Side-chain changes in a minibinder against a ferric uptake regulator family protein

A tyrosine on a short strand near the end of the target chain is the landmark of this site, which combines an exposed strand edge with a greasy helical surface. The target is a ferric uptake regulator family protein from Rhodanobacteraceae, possibly one domain of it, and the binder is a 75-residue minibinder. All structures and effects described here are computational predictions, and none has been confirmed by experiment.

Target: MTEPGRLEARCRAAGLRLTAPRRALLDALRRADATVDAVALLQAAQRQHAELRLGTVYRFLRELERLGLAHAEAQPHGRMRWRLAEAGTADDGAVLRRMHDFLHELEALGLAAPATDVPPPAPDPTLRLLQQVAARLGYRLAPLQPPAY

Starting binder: DLLRRLRLRPVFPPRLFRDDDGESVFLSAVFVTEDGTIIYLFFFVSDNRLFAKVVTVRDGRERTRLFRVERLRRR

Predicted starting complex, target first:
Amino acid sequence: MTEPGRLEARCRAAGLRLTAPRRALLDALRRADATVDAVALLQAAQRQHAELRLGTVYRFLRELERLGLAHAEAQPHGRMRWRLAEAGTADDGAVLRRMHDFLHELEALGLAAPATDVPPPAPDPTLRLLQQVAARLGYRLAPLQPPAY
Amino acid sequence: DLLRRLRLRPVFPPRLFRDDDGESVFLSAVFVTEDGTIIYLFFFVSDNRLFAKVVTVRDGRERTRLFRVERLRRR
């Protein structure tokens, strides 16, 4: 069970801006026992934010889905239903194993080209970290576009 | 472990999904660095080749970069 403060922190860490109406929508999603449609979420949040409109709710839900924080479930009839993604323990080994399995599966299909030369050093600290992660998995990230400037 | 030594904190488990055209497979991973930079790492297929997209967000600024994923030589 996810506490409200932990859910909000997780969303902010994923890059989501949380306005007061968005926090009310997020809390309604958290309290739902099962999947819920956007109209039900709107009604729950309108108790505190009467100005909120359905289009705003759908845009928020799509943003959550894009960030992996919510799942949409198509229905044979009726509206799309939504739920929060499970808060998994983000174990370092499990993350690396998932990435390794994905990349090796695609390599077996011939989708990863062999490296042809020694890569240049990464231009910034973030890319240096990601290159170390990729190298641990057996890969390197070769730039498609040189950095601006 | 590697991620801990690099001070990269995963936000949630990596997620696998397909896009609208059904030909692309995605793996997304999100990390936070010690200084608060958020890193979105996507692995995806386009034109039967494997790519990575890296989006970094720091102080409200977003930077996107694209890479080919290349296999390192094996012994």

At the outset, the binder's sixth strand pairs with the target strand bearing that tyrosine, Y139, while its sheet and first helix cover the neighbouring target helices. Each step alters the binder and is compared with the parent, the best design up to that point.

(1) F51->L changes a fifth-strand residue that rests against target L144. Predicted affinity is much higher, and the variant becomes the parent. The leucine only grazes L144, and the pose shifts: binder P13 reaches target A90, while binder L66 loses its backbone hydrogen bond to L144. The smaller side chain may let the binder settle more favorably, since the local contact itself does not improve.

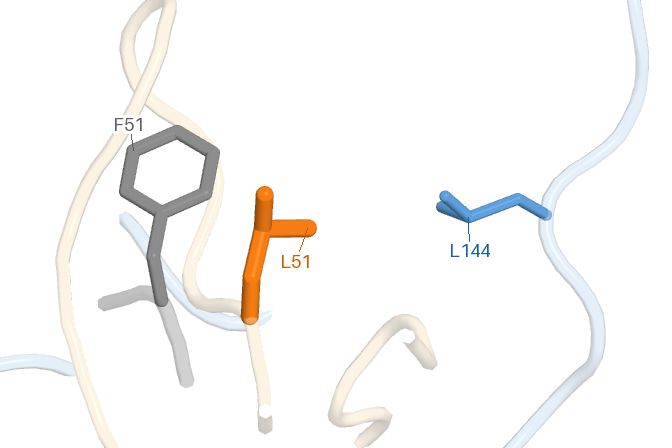
F51->L beside target L144, with the old side chain in gray, the new one in orange and target residues in blue. Only one of the repeated predictions is pictured each time, with dashes for its possible hydrogen bonds; the description keeps to bonds found in a majority of the models.

(2) E23->R reverses the charge of a loop residue with no persistent target contact. The change is predicted to be neutral, and the parent stands. The arginine finds no partner either, so charge here appears to matter little.

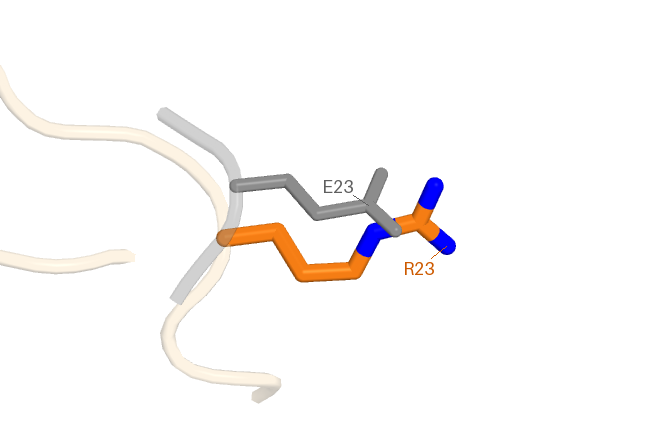
E23->R, with the old binder laid onto the new pose and no target residue near enough to draw.

(3) F12->I + R15->L alters a loop phenylalanine lying on target R10 and A14, and a second-strand arginine that touches A14 and hydrogen-bonds to its backbone. Predicted affinity is essentially unchanged, and neither change is kept. Binder I12 still meets target R10, and binder L15 lies on target A13 and A14. Nonpolar contact with these alanines may make up for the lost hydrogen bond.

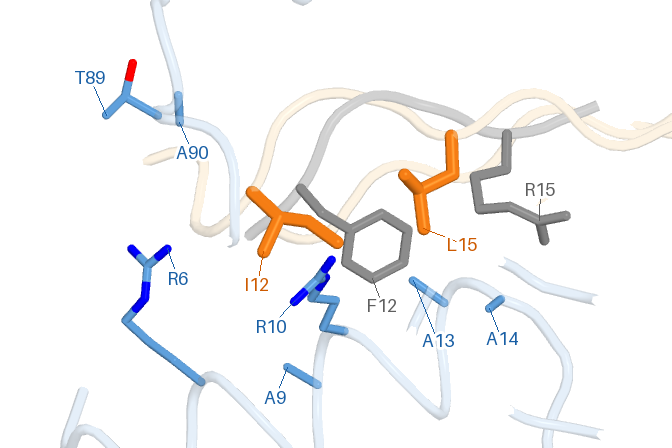
F12->I + R15->L, with target R6, A9, R10, A13, A14, T89 and A90.

(4) P14->Y + L72->Q replaces a second-strand proline on target V95 and R98, and a loop leucine that contacts target A135, G138, Y139 and R140. The variant is expected to be a weaker binder and is dropped. The tyrosine keeps the proline's partners and adds a hydrogen bond to R98. The glutamine retains the leucine's backbone bond to G138 but no longer lies against R140. Either the lost nonpolar cover or the loss of proline's rigidity could be responsible.

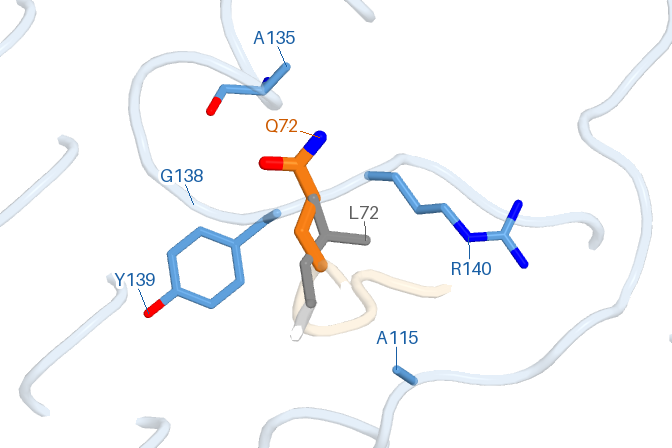
L72->Q, with target A115, A135, G138, Y139 and R140.

(5) In P13->M + I39->L, the loop proline touches target A90, and the fourth-strand isoleucine touches target T126 and L130. The pair is predicted to be deleterious and is not retained. The methionine reaches to target R98 and M99 instead, while the leucine keeps T126 but loses L130. A more flexible loop and a poorer fit to the helix are both plausible causes.

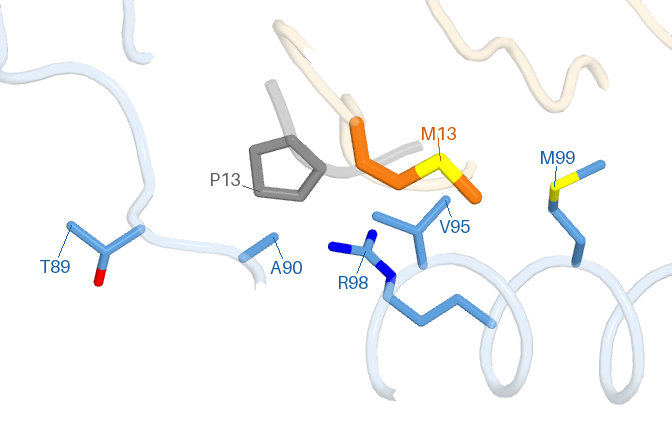
P13->M, with target T89, A90, V95, R98 and M99.

(6) N48->Y enlarges a loop residue that just brushes target L111. Predicted affinity stays about level, leaving the parent in place. The ring makes no closer contact than the asparagine, which suggests that this position is too peripheral to use the extra surface.

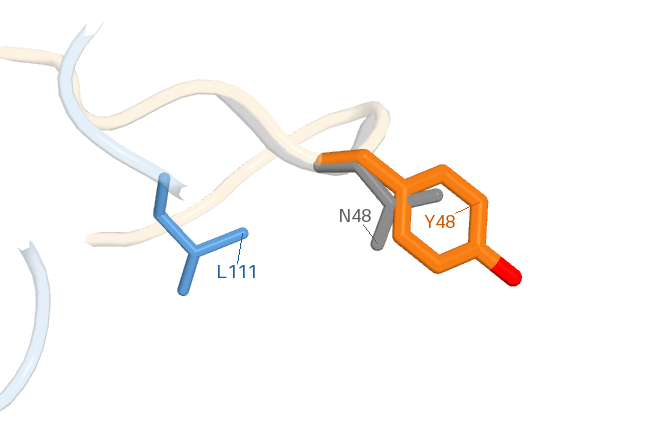
N48->Y near target L111, with the old binder laid onto the new pose.

(7) V69->G + L72->I changes two residues that bear on target Y139: the sixth-strand valine, and the leucine that also covers target A135, G138 and R140. Predicted affinity is much lower, and the variant is discarded. No reliable pose emerges, so new contacts cannot be assigned. Glycine removes the side chain and favors strand structure poorly, which could loosen the pairing with the target, but the isoleucine may contribute too.

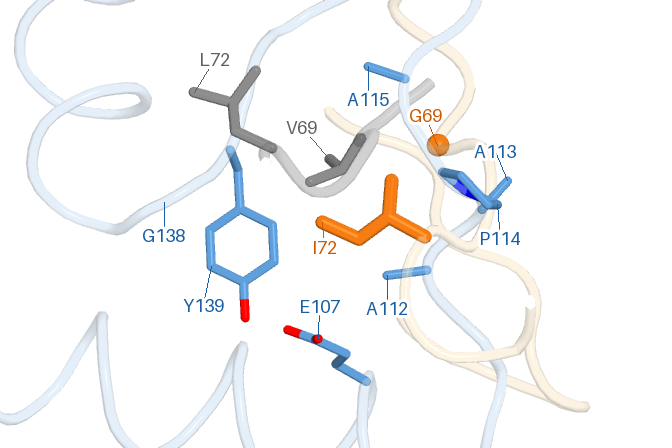
V69->G + L72->I laid onto the earlier design's pose, with target E107, A112, A113, P114, A115, G138 and Y139.

(8) F31->L + L41->D replaces a third-strand ring resting on target V95, and a fourth-strand leucine at the fringe of target M99 and L130. This combination is predicted to be strongly deleterious, so the parent remains. The pose moves, binder L31 only skims target L130, and the aspartate has no lasting partner. Placing a charge beside this greasy surface is probably costly, although the loss of the ring cannot be separated from it.

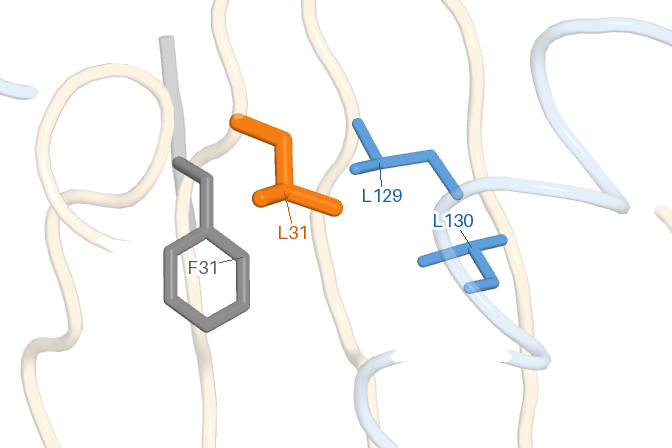
F31->L near target L129 and L130, with the old binder laid onto the new pose.

(9) V11->L + R65->W alters a loop valine against target R10 and a sixth-strand arginine that forms a salt bridge with target D124. The variant is expected to bind about as well as the parent and is not adopted. The leucine has no stable contact, while the tryptophan lies on target D124 and L127. The salt bridge thus seems replaceable, perhaps because the broad ring compensates.

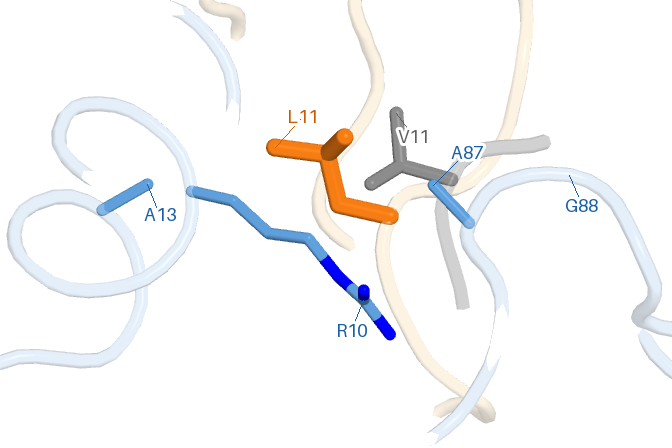
V11->L, with target R10, A13, A87 and G88.

(10) P10->R + R15->L changes a first-strand proline that touches target V95 and makes a backbone hydrogen bond with target G88, along with the arginine on target A14. Predicted affinity is lower, and the pair is set aside. In a shifted pose, the new arginine lies on target H71, close to the like charge of target R83, and the leucine loses touch with the target. Because R15->L is tolerated in step 3, suspicion falls mainly on the proline's replacement, though it is not tested alone.

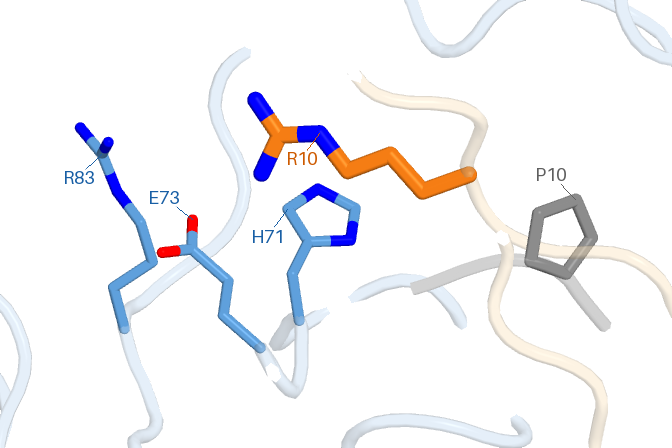
P10->R with target H71, E73 and R83, the old binder laid onto the new pose.

(11) R4->N + F26->V replaces a first-helix arginine whose backbone hydrogen-bonds to target D92, and a third-strand phenylalanine in marginal contact with target F102. Together they are predicted to be neutral, and the parent is unchanged. Both new residues only graze those same partners, so neither original side chain appears essential in this pose.

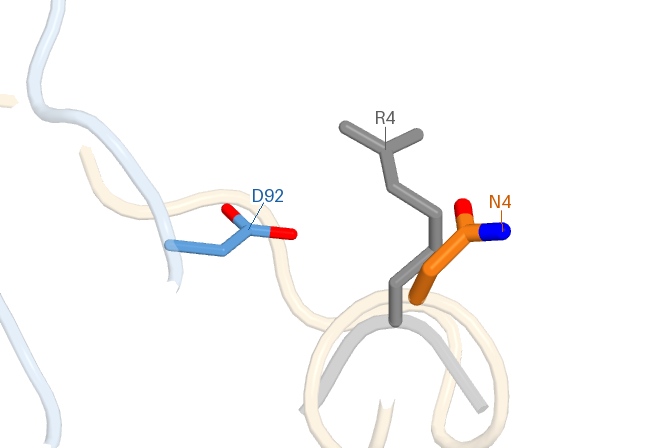
R4->N beside target D92.

(12) In R68->N + L72->F, the sixth-strand arginine lies on target A142 and L144 and hydrogen-bonds to the backbone of A142 and P143, while the leucine spans target A135, G138, Y139 and R140. A weaker binder is expected, and the changes are dropped. The asparagine preserves the hydrogen bonds but no longer lies over A142. The phenylalanine loses R140, as glutamine does in step 4. Side-chain fit along this strand may therefore matter even when the pairing survives.

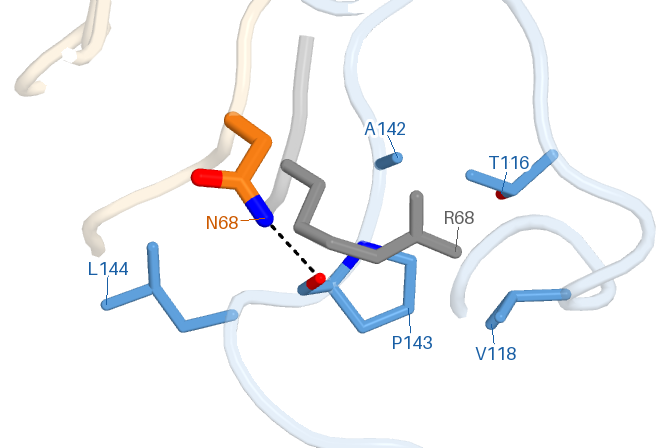
R68->N, with target T116, V118, A142, P143 and L144.

(13) V11->T + L50->F alters the valine on target R10 and a fifth-strand leucine that sits among target L103, L106 and A112, its backbone bonded to target L111. Predicted affinity falls sharply, and the parent is kept. The pose shifts, and the threonine scarcely reaches target H71. The phenylalanine extends to target E107 and Y139, but the bond to L111 disappears. Since position 11 tolerates a change in step 9, an oversized ring at 50 is the likelier cause.

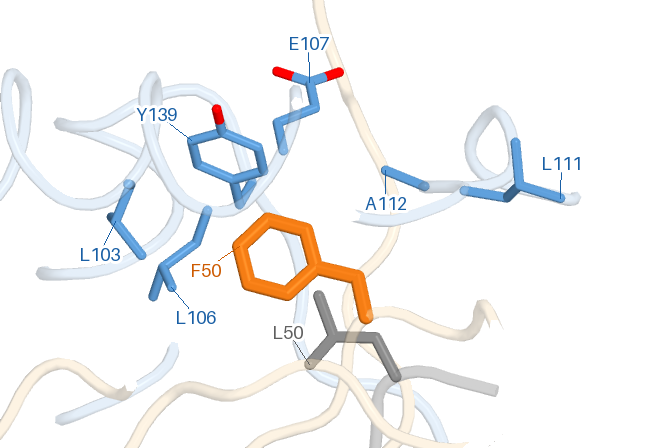
L50->F, with target L103, L106, E107, L111, A112 and Y139.

(14) R15->E + V55->I changes the arginine bonded to the backbone of target A14 and a fifth-strand valine with no regular target contact. The pair is predicted to be strongly beneficial and is carried forward in the new parent. The glutamate has no steady partner, and the isoleucine just reaches target R12. Binder P10 gains contact with target A90 and D92, and binder V11 with target M1. These contacts explain little, as similar ones arise in step 3 without benefit. Less positive charge near an arginine-rich target surface may help, but neither change can be credited alone.

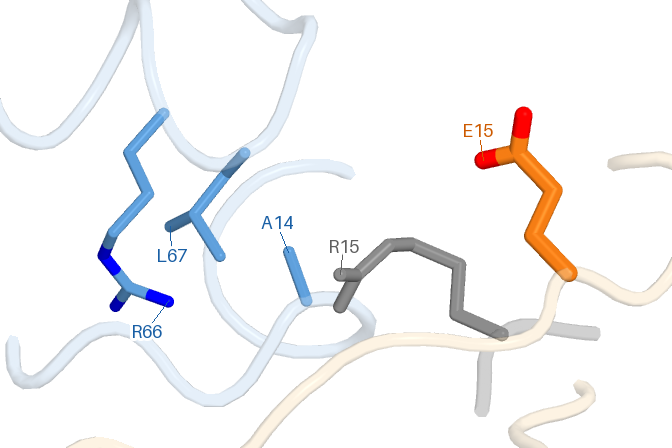
R15->E, with target A14, R66 and L67.

(15) T33->V + L50->I replaces a third-strand threonine that grazes target L129, and the leucine that now rests on target L103, L106 and L111. Predicted affinity is lower, so neither is kept. The valine sits more closely on L129, and the isoleucine retains the leucine's contacts, including the backbone bond to L111, while adding target A112. The local contacts do not explain the decline, although together with step 13 it hints that leucine's shape suits position 50.

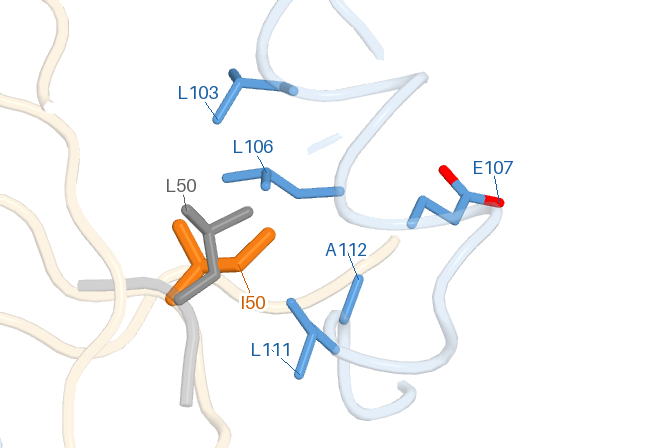
L50->I, with target L103, L106, E107, L111 and A112.

(16) F12->Y + F43->M changes a loop ring now lying on target R6, A9, R10 and A87, and a fourth-strand ring on target M99, F102 and L103. The result is predicted to be deleterious, and the parent stands. The tyrosine hydrogen-bonds to the backbone of R6 but loses A9, while the methionine keeps the same partners as before. A flexible chain may fill this nonpolar patch less well than a ring, though the added hydroxyl could also carry a cost.

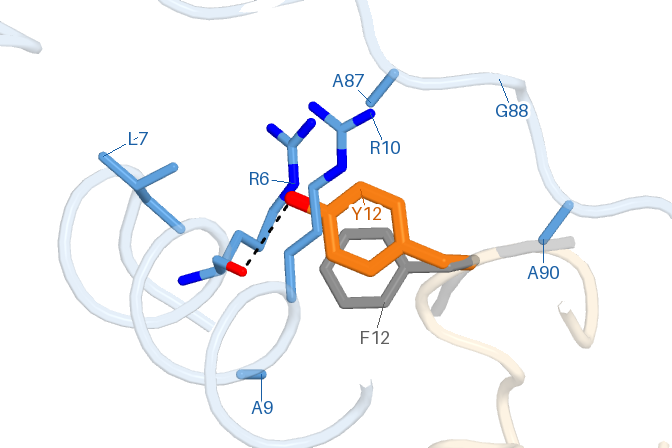
F12->Y, with target R6, L7, A9, R10, A87, G88 and A90.

(17) R4->S + L6->S shortens two first-helix residues, an arginine now barely in reach of target D92 and a leucine on target L129 and Q132. The variant is expected to be a weaker binder and is not taken forward. Binder S4 still grazes D92, and binder S6 only brushes target L129, Q132 and V133. Lost leucine contact is the more likely cause, given that position 4 accepts asparagine in step 11, although serine may also destabilize the helix.

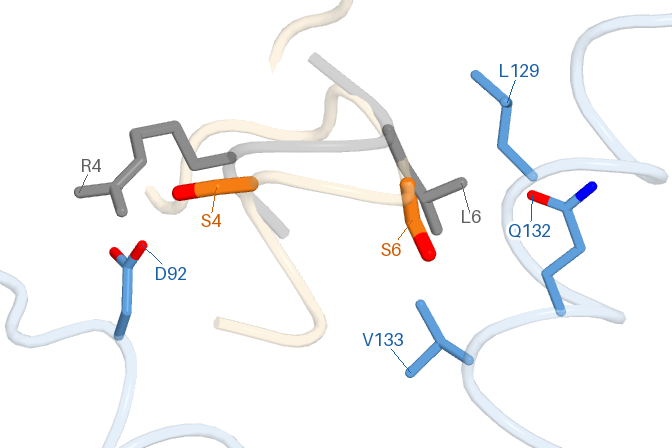
R4->S + L6->S, with target D92, L129, Q132 and V133.

The best design overall comes from step 14 and carries F51->L + R15->E + V55->I. Its interface is modelled with confidence, and its predicted affinity is much higher than that of the starting binder.

Final binder: DLLRRLRLRPVFPPELFRDDDGESVFLSAVFVTEDGTIIYLFFFVSDNRLLAKVITVRDGRERTRLFRVERLRRR

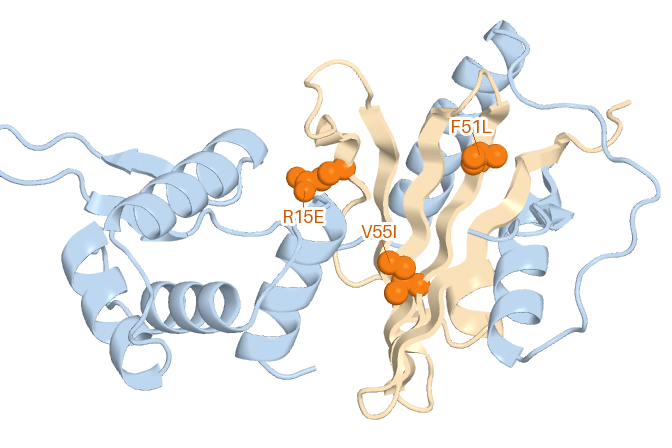
The whole final complex, with the target in pale blue, the binder in pale orange and side chains that differ from the start as orange spheres.

The predictions favor a binder that pairs along the target's strand edge and covers the adjacent helices with well-fitted nonpolar side chains. Binder R68, E70 and L72 make backbone hydrogen bonds to target A142, R140 and G138, with binder V69 and L72 resting on target Y139. On the helices, the favored arrangement has leucine at binder position 50 against target L103, L106 and L111, phenylalanine at 43 over target M99 and F102, isoleucine at 39 on target L130, and leucine at 6 on target L129. Binder F31 and the prolines at 10, 13 and 14 cover the region around target A90 and V95. Most of these preferences are inferred from paired changes.

At the margins, the predictions favor leucine over phenylalanine at binder position 51, and glutamate at 15 together with isoleucine at 55, while positions 23 and 48 appear tolerant. They argue against glycine in the pairing strand, a charge beside the greasy helical surface, extra bulk at 50, and replacing the prolines or L72.